# Mutating a nanobody against a Bacillaceae recombinase domain protein

The target is a resolvase/invertase-type recombinase catalytic domain-containing protein from Bacillaceae: MKKQTKAFGYFLVEKEFAESNHEYYQQIFKGFEEICKHKNLKLVKVYEDRFSDESKPQPTKELCKLIRKKNKGDYLINFALGRYMIMSPDGQLEII

The starting binder is a 112-residue nanobody: EVQLVESGGGLVQAGGSLRLSCVASGIDSPSIVLAWYRQPPGNERDWVATIFIGATYYADSVKGRFTVSRDNAKNTLYLQMNSLEPEDTATYYCWDGDYEIWGQGTLVTVSS

Predicted structure:
Amino acid sequence: MKKQTKAFGYFLVEKEFAESNHEYYQQIFKGFEEICKHKNLKLVKVYEDRFSDESKPQPTKELCKLIRKKNKGDYLINFALGRYMIMSPDGQLEII
Amino acid sequence: EVQLVESGGGLVQAGGSLRLSCVASGIDSPSIVLAWYRQPPGNERDWVATIFIGATYYADSVKGRFTVSRDNAKNTLYLQMNSLEPEDTATYYCWDGDYEIWGQGTLVTVSS
Repeated sequence: MKKQTKAFGYFLVEKEFAESNHEYYQQIFKGFEEICKHKNLKLVKVYEDRFSDESKPQPTKELCKLIRKKNKGDYLINFALGRYMIMSPDGQLEII
Repeated sequence: EVQLVESGGGLVQAGGSLRLSCVASGIDSPSIVLAWYRQPPGNERDWVATIFIGATYYADSVKGRFTVSRDNAKNTLYLQMNSLEPEDTATYYCWDGDYEIWGQGTLVTVSS
């Protein structure tokens, strides 16, 4: 039985930005889907941490959940600084 | 067994610089999530900086003064600390998010 290679996404976002910019926020998730289509990957989930001034942009529950769920052969895609940062299973980093 | 060992701490005057290192042993490949925390005397451990898949993140109190980086060939995480202030005095800890382990810490003391 043939299995499609899996990908997990991550997005750290400021809470107020996400709530105030719904259209842009949705475009970010579309970007994860588009990348996965072009690379023939199954996008399993985009994990999201939201932060405020008090919570600081640190690794939290969702990033840790992603790391626990990922298997060795899976891709990771991080949206940061307006770009997608893609880590292939062999550890190569691509920035789109 | 995965272990993290910090080094590079010491006594420095305000305005000075230090570079901390954290060497990982017992790993097969570079970890995906690495971070620095610090514990000021008598206080809770506070987040300082994180490196994750091509991105770096900083606490507001250190942004512009501290730089986190890594050398995967040496399994080493770095923290370059510039323009140090007495409020930066703390024991600095390396954290590996893949194994959820801490180093033993390295003390940084900044005198006025």

The site spans the target's helical residues L63, C64, I67 and R68, strand residues including Y10, L12, L76, N78, M85 and M87, and the loop from E54 to P59. Numbering is sequential along each chain, with no antibody scheme applied.

All structures, and all gains or losses in binding, are computed rather than measured. Each step mutates the running best, initially the starting binder, and is compared with it.

## P30R + I53V

Does P30R + I53V weaken the predicted interaction? No, it tightens, and this becomes the running best. In CDR2, V53 keeps isoleucine's contacts with target L76, N78 and M87 and adds M85, so the smaller side chain may fit this greasy patch better. CDR1 position 30 makes no lasting contact before or after. Neither mutation is tested alone, so the credit cannot be assigned.

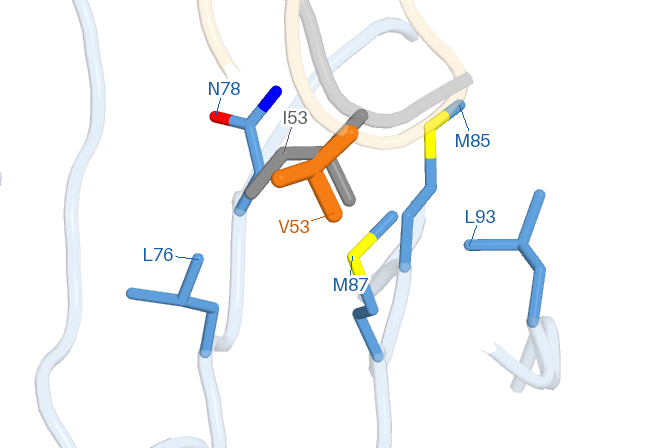
I53V near target L76, N78, M85 and M87, with the old side chain gray, the new one orange and target residues blue. Throughout, dashed lines are the polar contacts of just the one model drawn; some don't hold up in repeat predictions, and the text doesn't count them.

## G54A + Y57T

Would G54A + Y57T leave binding unaffected? No, predicted binding drops sharply, and the binder has no reliable placement. In CDR2, G54 grazes target M85 and L93, while Y57 rests against target L12 and P59 and hydrogen-bonds to N78. Threonine is probably too short to substitute, though alanine may also contribute.

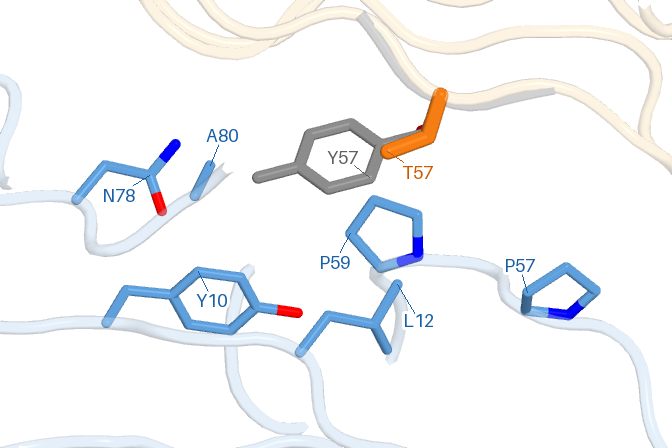
Y57T near target L12, P59 and N78, overlaid on the earlier pose.

## Y57F

Is Y57F predicted to be the better binder? No, it is far worse, with no dependable pose. Phenylalanine keeps the ring that meets target L12 and P59 and lacks only the hydroxyl, which suggests that the hydrogen bond to target N78 is central.

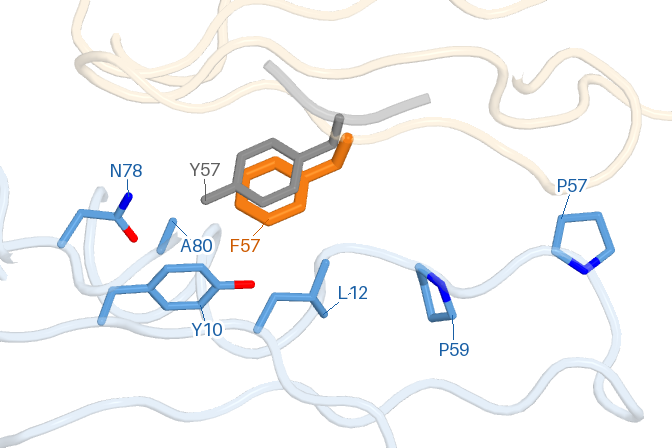
Y57F near target L12, P59 and N78.

## F52I

Does F52I tend to improve or spoil binding? It spoils predicted binding badly. This CDR2 position still touches target Y10 and L63 and keeps its backbone hydrogen bond to N78, but no longer packs against N78. Binder V33 loses target I67, and binder W47 and T50 lose target P59, which binder W95 picks up. The flat ring seems to seat the surrounding interface.

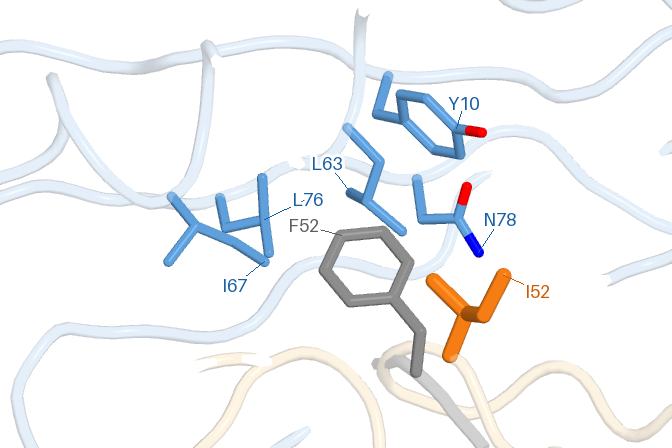
F52I near target Y10, L63 and N78.

## G54S + G97F

Does G54S + G97F weaken the modelled interaction? Yes, greatly, and the docking becomes uncertain. Both glycines lie close to the target, G54 by M85 and L93, and CDR3's G97 by I67. Either replacement might crowd the interface or strain its loop.

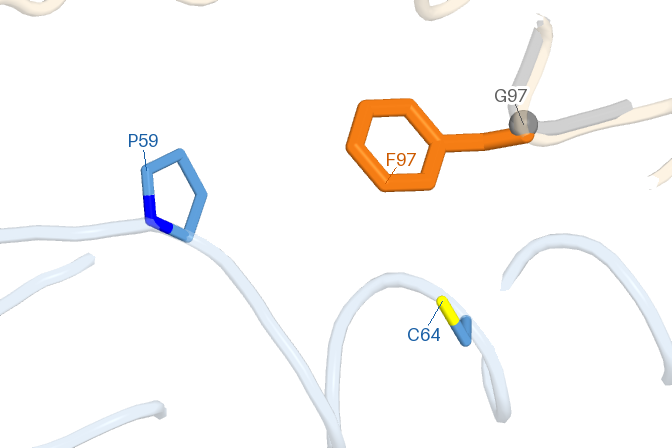
G97F near target P59 and C64, overlaid on the earlier pose.

## I32W + F52I

Is it true that I32W + F52I would leave binding unchanged? No, it is predicted to fall. In CDR1, W32 keeps target K70 and L76 and trades I67 for L66 and D74. Binder R30 gains contacts with target K70 and G91, and binder N72 with G91. However, I52 again stops packing on target N78, and binder Y57 loses its hydrogen bond there. The drop is smaller than with F52I alone, so tryptophan may partly compensate.

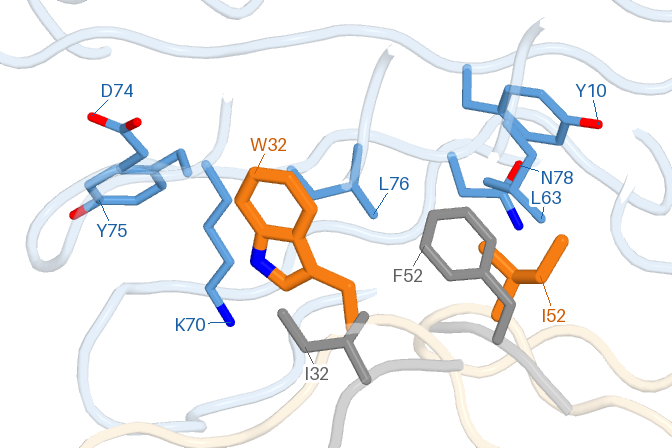
I32W + F52I near target Y10, L63, K70, D74, L76 and N78.

## V33F

Is the V33F variant expected to bind better? No, worse. This CDR1 position keeps target L63 and I67 and adds T60, but neighbouring binder I32 loses target K70. The ring may be too bulky against the helix.

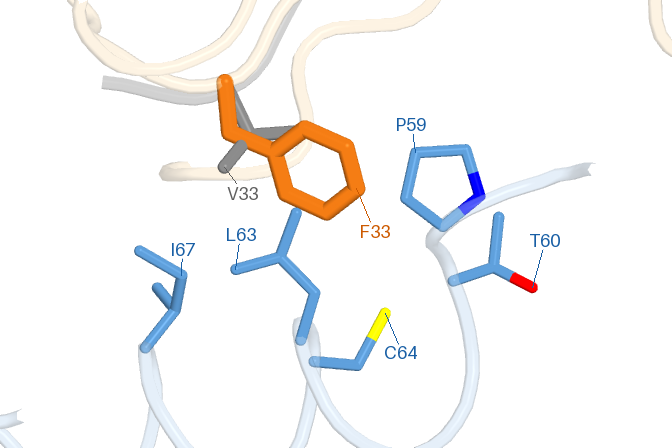
V33F near target T60, L63 and I67.

## A59L

Will A59L help or harm binding? It is predicted to help, and is carried forward. In CDR2, alanine makes no consistent contact, whereas leucine reaches target K56, plausibly along the lysine's hydrocarbon stem. That apparently outweighs binder W47 losing target P59.

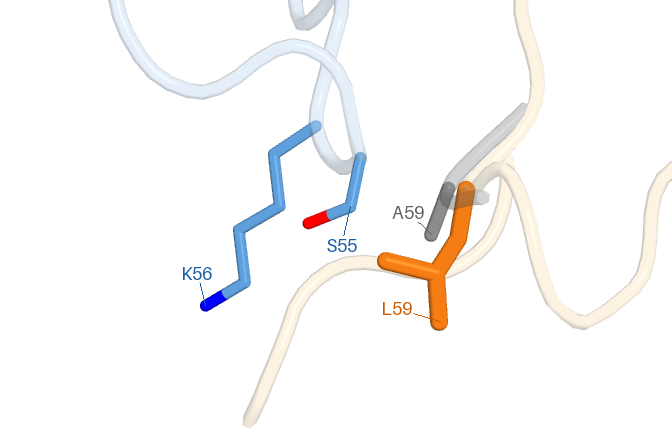
A59L near target S55 and K56.

## F52W + L59Y

Does F52W + L59Y loosen the predicted interaction? Yes, severely. W52 keeps phenylalanine's contacts and adds target L66 and L76, but binder V53 loses target M87. Y59 gives up target K56 and only brushes Q58. Crowding at 52, lost packing at 59, or both could be responsible.

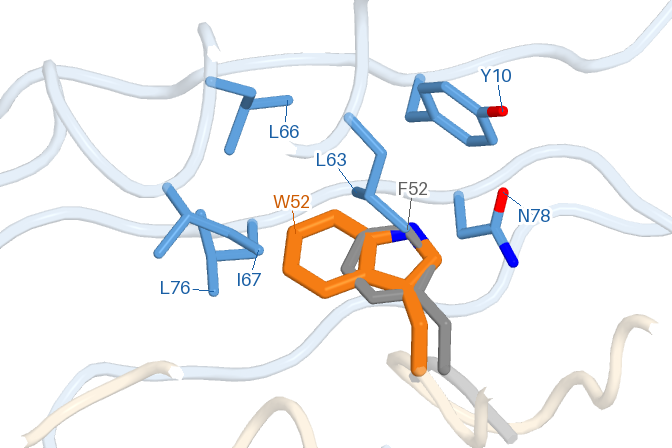
F52W near target Y10, L63, L66, L76 and N78.

## Y99H

Would Y99H leave binding unaffected? Yes, the prediction is essentially unchanged, and the running best stays. Neither residue at this CDR3 position engages the target steadily.

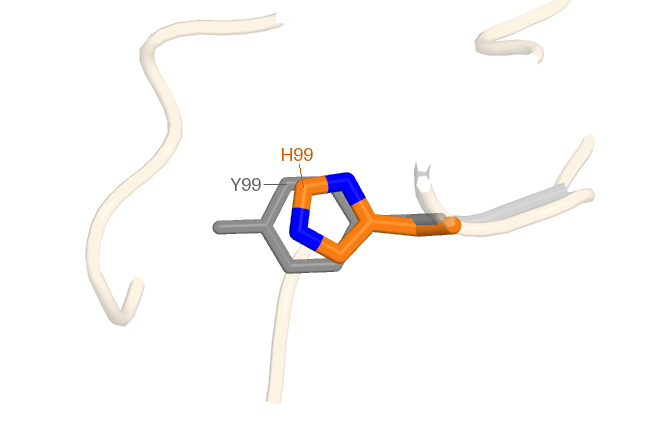
Y99H, with no target residue close enough to draw.

## V33W + A55L

Is V33W + A55L predicted to bind better? No, far worse, and no convincing complex emerges. V33 lies against target L63 and I67, and CDR2's A55 skims target N78, A80 and M85. Tryptophan may extend the crowding suspected with V33F, and leucine may also lack room.

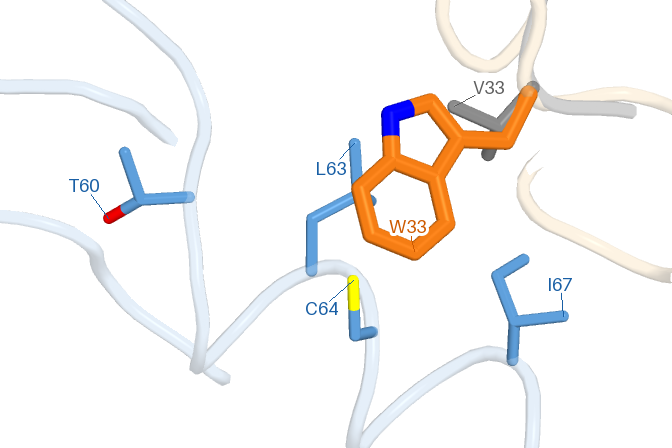
V33W near target L63 and I67, overlaid on the earlier pose.

## Y57L

Does Y57L improve or spoil binding? In the model, it spoils it considerably. Leucine keeps target P59 but loses L12 and the hydrogen bond to N78. The pose shifts, and binder F52's backbone bond to target N78 also goes. Hydrophobicity alone appears insufficient here.

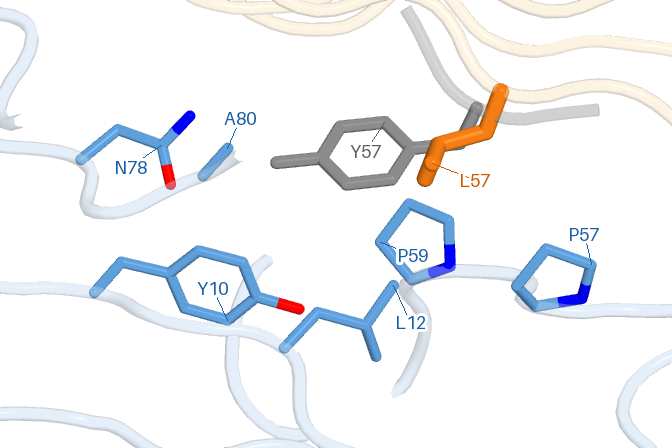
Y57L near target L12, P59 and N78.

## Y58M + G97L

Does Y58M + G97L weaken the computed interaction? No, it strengthens it, and both mutations join the running best. CDR2 position 58 only grazes target P57 either way. Where G97 just reaches target I67, leucine nestles against L63, C64 and I67. Covering this hydrophobic helix face is the likelier explanation, although no variant isolates it.

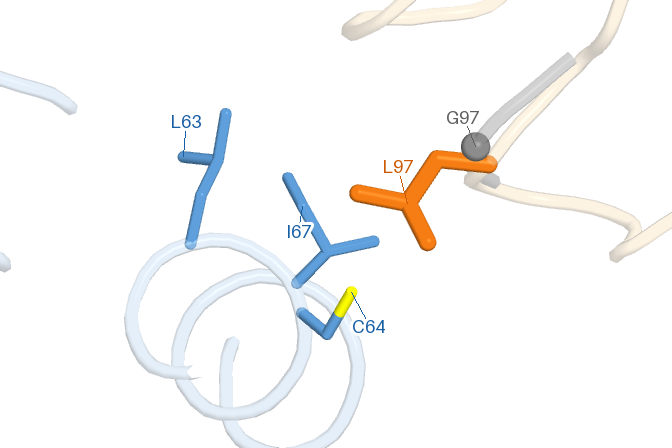
G97L near target L63, C64 and I67.

## T50P + G54Y

Would binding be unaffected by T50P + G54Y? No, it is predicted to fall steeply, with no trustworthy pose. In CDR2, T50 contacts target P59, and proline could distort the backbone there. Tyrosine could equally overfill the space G54 leaves beside target M85 and L93.

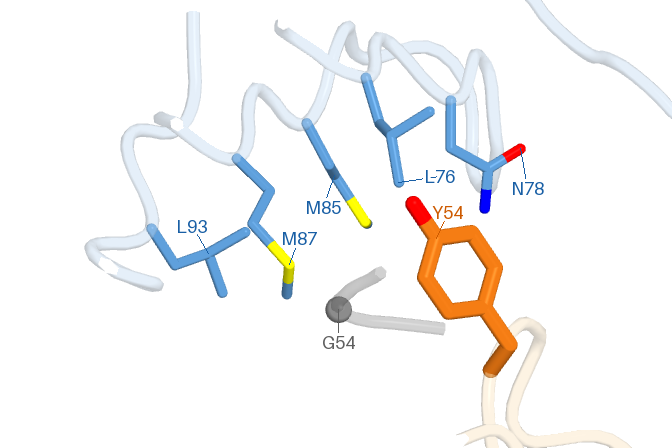
G54Y near target M85 and L93, overlaid on the earlier pose.

## F52S + Y57F

Is F52S + Y57F the better predicted binder? No, it is much worse and cannot be placed reliably. It removes both the ring against target Y10, L63 and N78 and the hydroxyl that bonds to N78. Y57F alone has already had this effect, so serine's share is unknown.

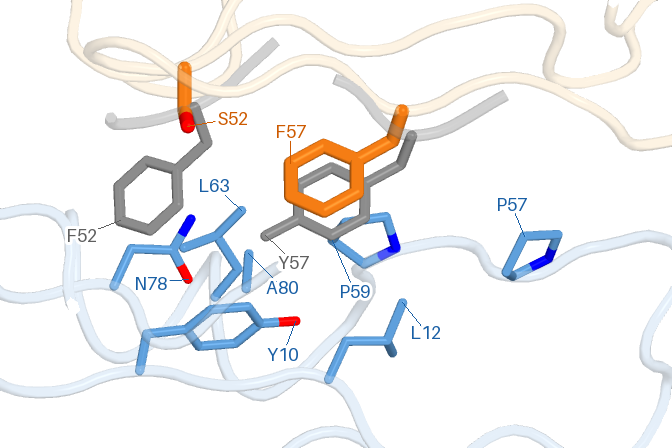
F52S + Y57F near target Y10, L12, L63 and N78, overlaid on the earlier pose.

## Y57D + L97F

Does Y57D + L97F help or hurt? It hurts predicted binding greatly, leaving the pose unresolved. Aspartate puts a short, charged group where a ring meets target L12 and P59. Phenylalanine may also fit target L63, C64 and I67 less well than leucine.

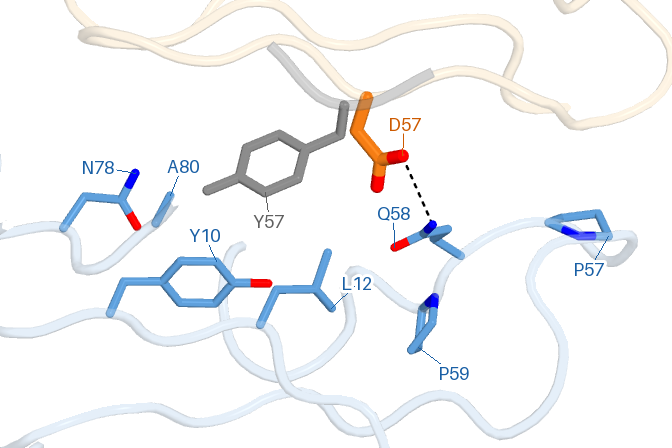
Y57D near target L12, P59 and N78.

## Y57A

Does Y57A weaken the predicted interaction? Yes, drastically, and no clear binding mode remains. A methyl group can presumably neither span target L12 and P59 nor replace the hydrogen bond to N78.

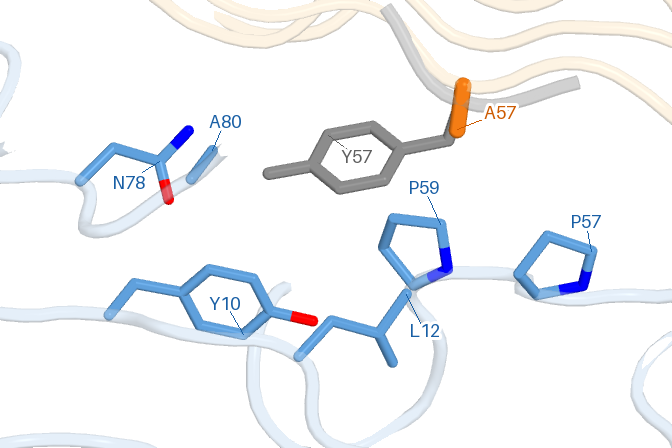
Y57A near target L12, P59 and N78, overlaid on the earlier pose.

## G54S + Y57H

Would G54S + Y57H leave binding as it is? No, expected binding plunges, and the placement is doubtful. Histidine is aromatic and can hydrogen-bond, but may fall short of target N78. Serine beside target M85 and L93 could add to the loss.

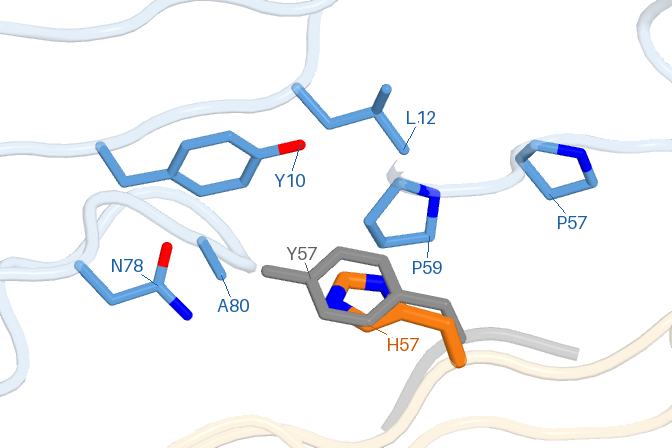
Y57H near target L12, P59 and N78, overlaid on the earlier pose.

## Y57V + W95Y

Is Y57V + W95Y predicted to be better? No, far worse, again without a credible pose. CDR3's W95 only brushes target C64, so losing Y57's contacts with target L12, P59 and N78 is the more probable cause.

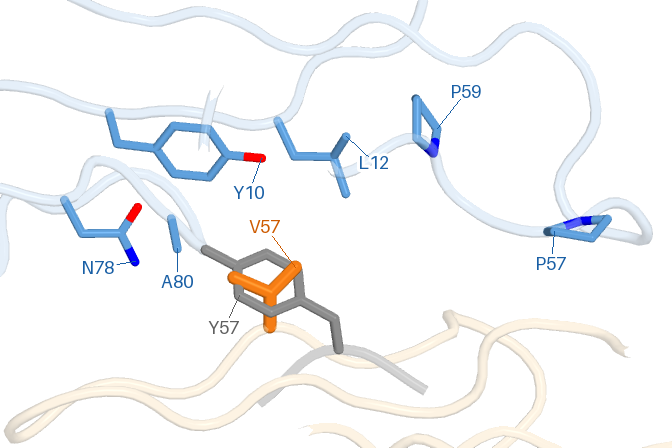
Y57V near target L12, P59 and N78.

## The resulting design

The overall best carries P30R, I53V, Y58M, A59L and G97L. It is predicted to bind far better than the start, with a confidently modelled interface.

Final sequence: EVQLVESGGGLVQAGGSLRLSCVASGIDSRSIVLAWYRQPPGNERDWVATIFVGATYMLDSVKGRFTVSRDNAKNTLYLQMNSLEPEDTATYYCWDLDYEIWGQGTLVTVSS

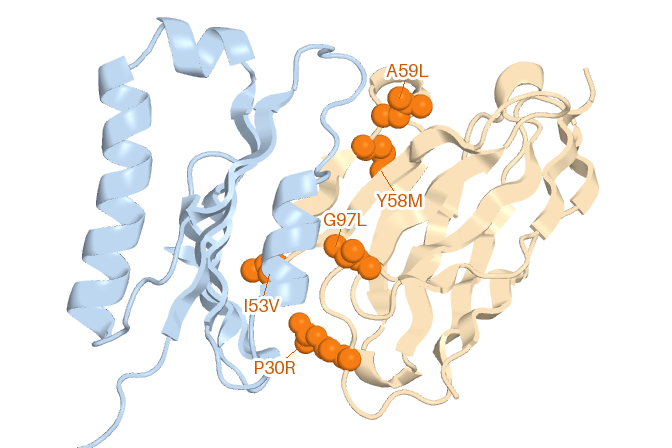
The final complex, with the target pale blue, the binder pale orange and the changed side chains as orange spheres.

## What this target wants

The predictions favor a CDR2 anchored on target N78. Binder Y57 supplies a hydroxyl for N78 and a ring for target L12 and P59, and every variant replacing it fares far worse. Binder F52 supplies a backbone bond to N78 and a ring that fits target Y10 and L63.

Around this anchor, they favor aliphatic side chains: binder V53 on the target's strands, I32, V33 and L97 on its helix, and L59 on its K56. Binder W47 and T50 cover the target loop, Y37 and D60 hydrogen-bond to target Q58 and S55 respectively, and E100 forms a salt bridge with target R68. Binder position 99 tolerates histidine.

They disfavor replacing F52 or putting large rings at binder position 33. Replacing G54, enlarging A55, and introducing P50 or F97 also look risky, though these appear only alongside other mutations. Extra contacts seem to pay only when the existing fit is largely preserved.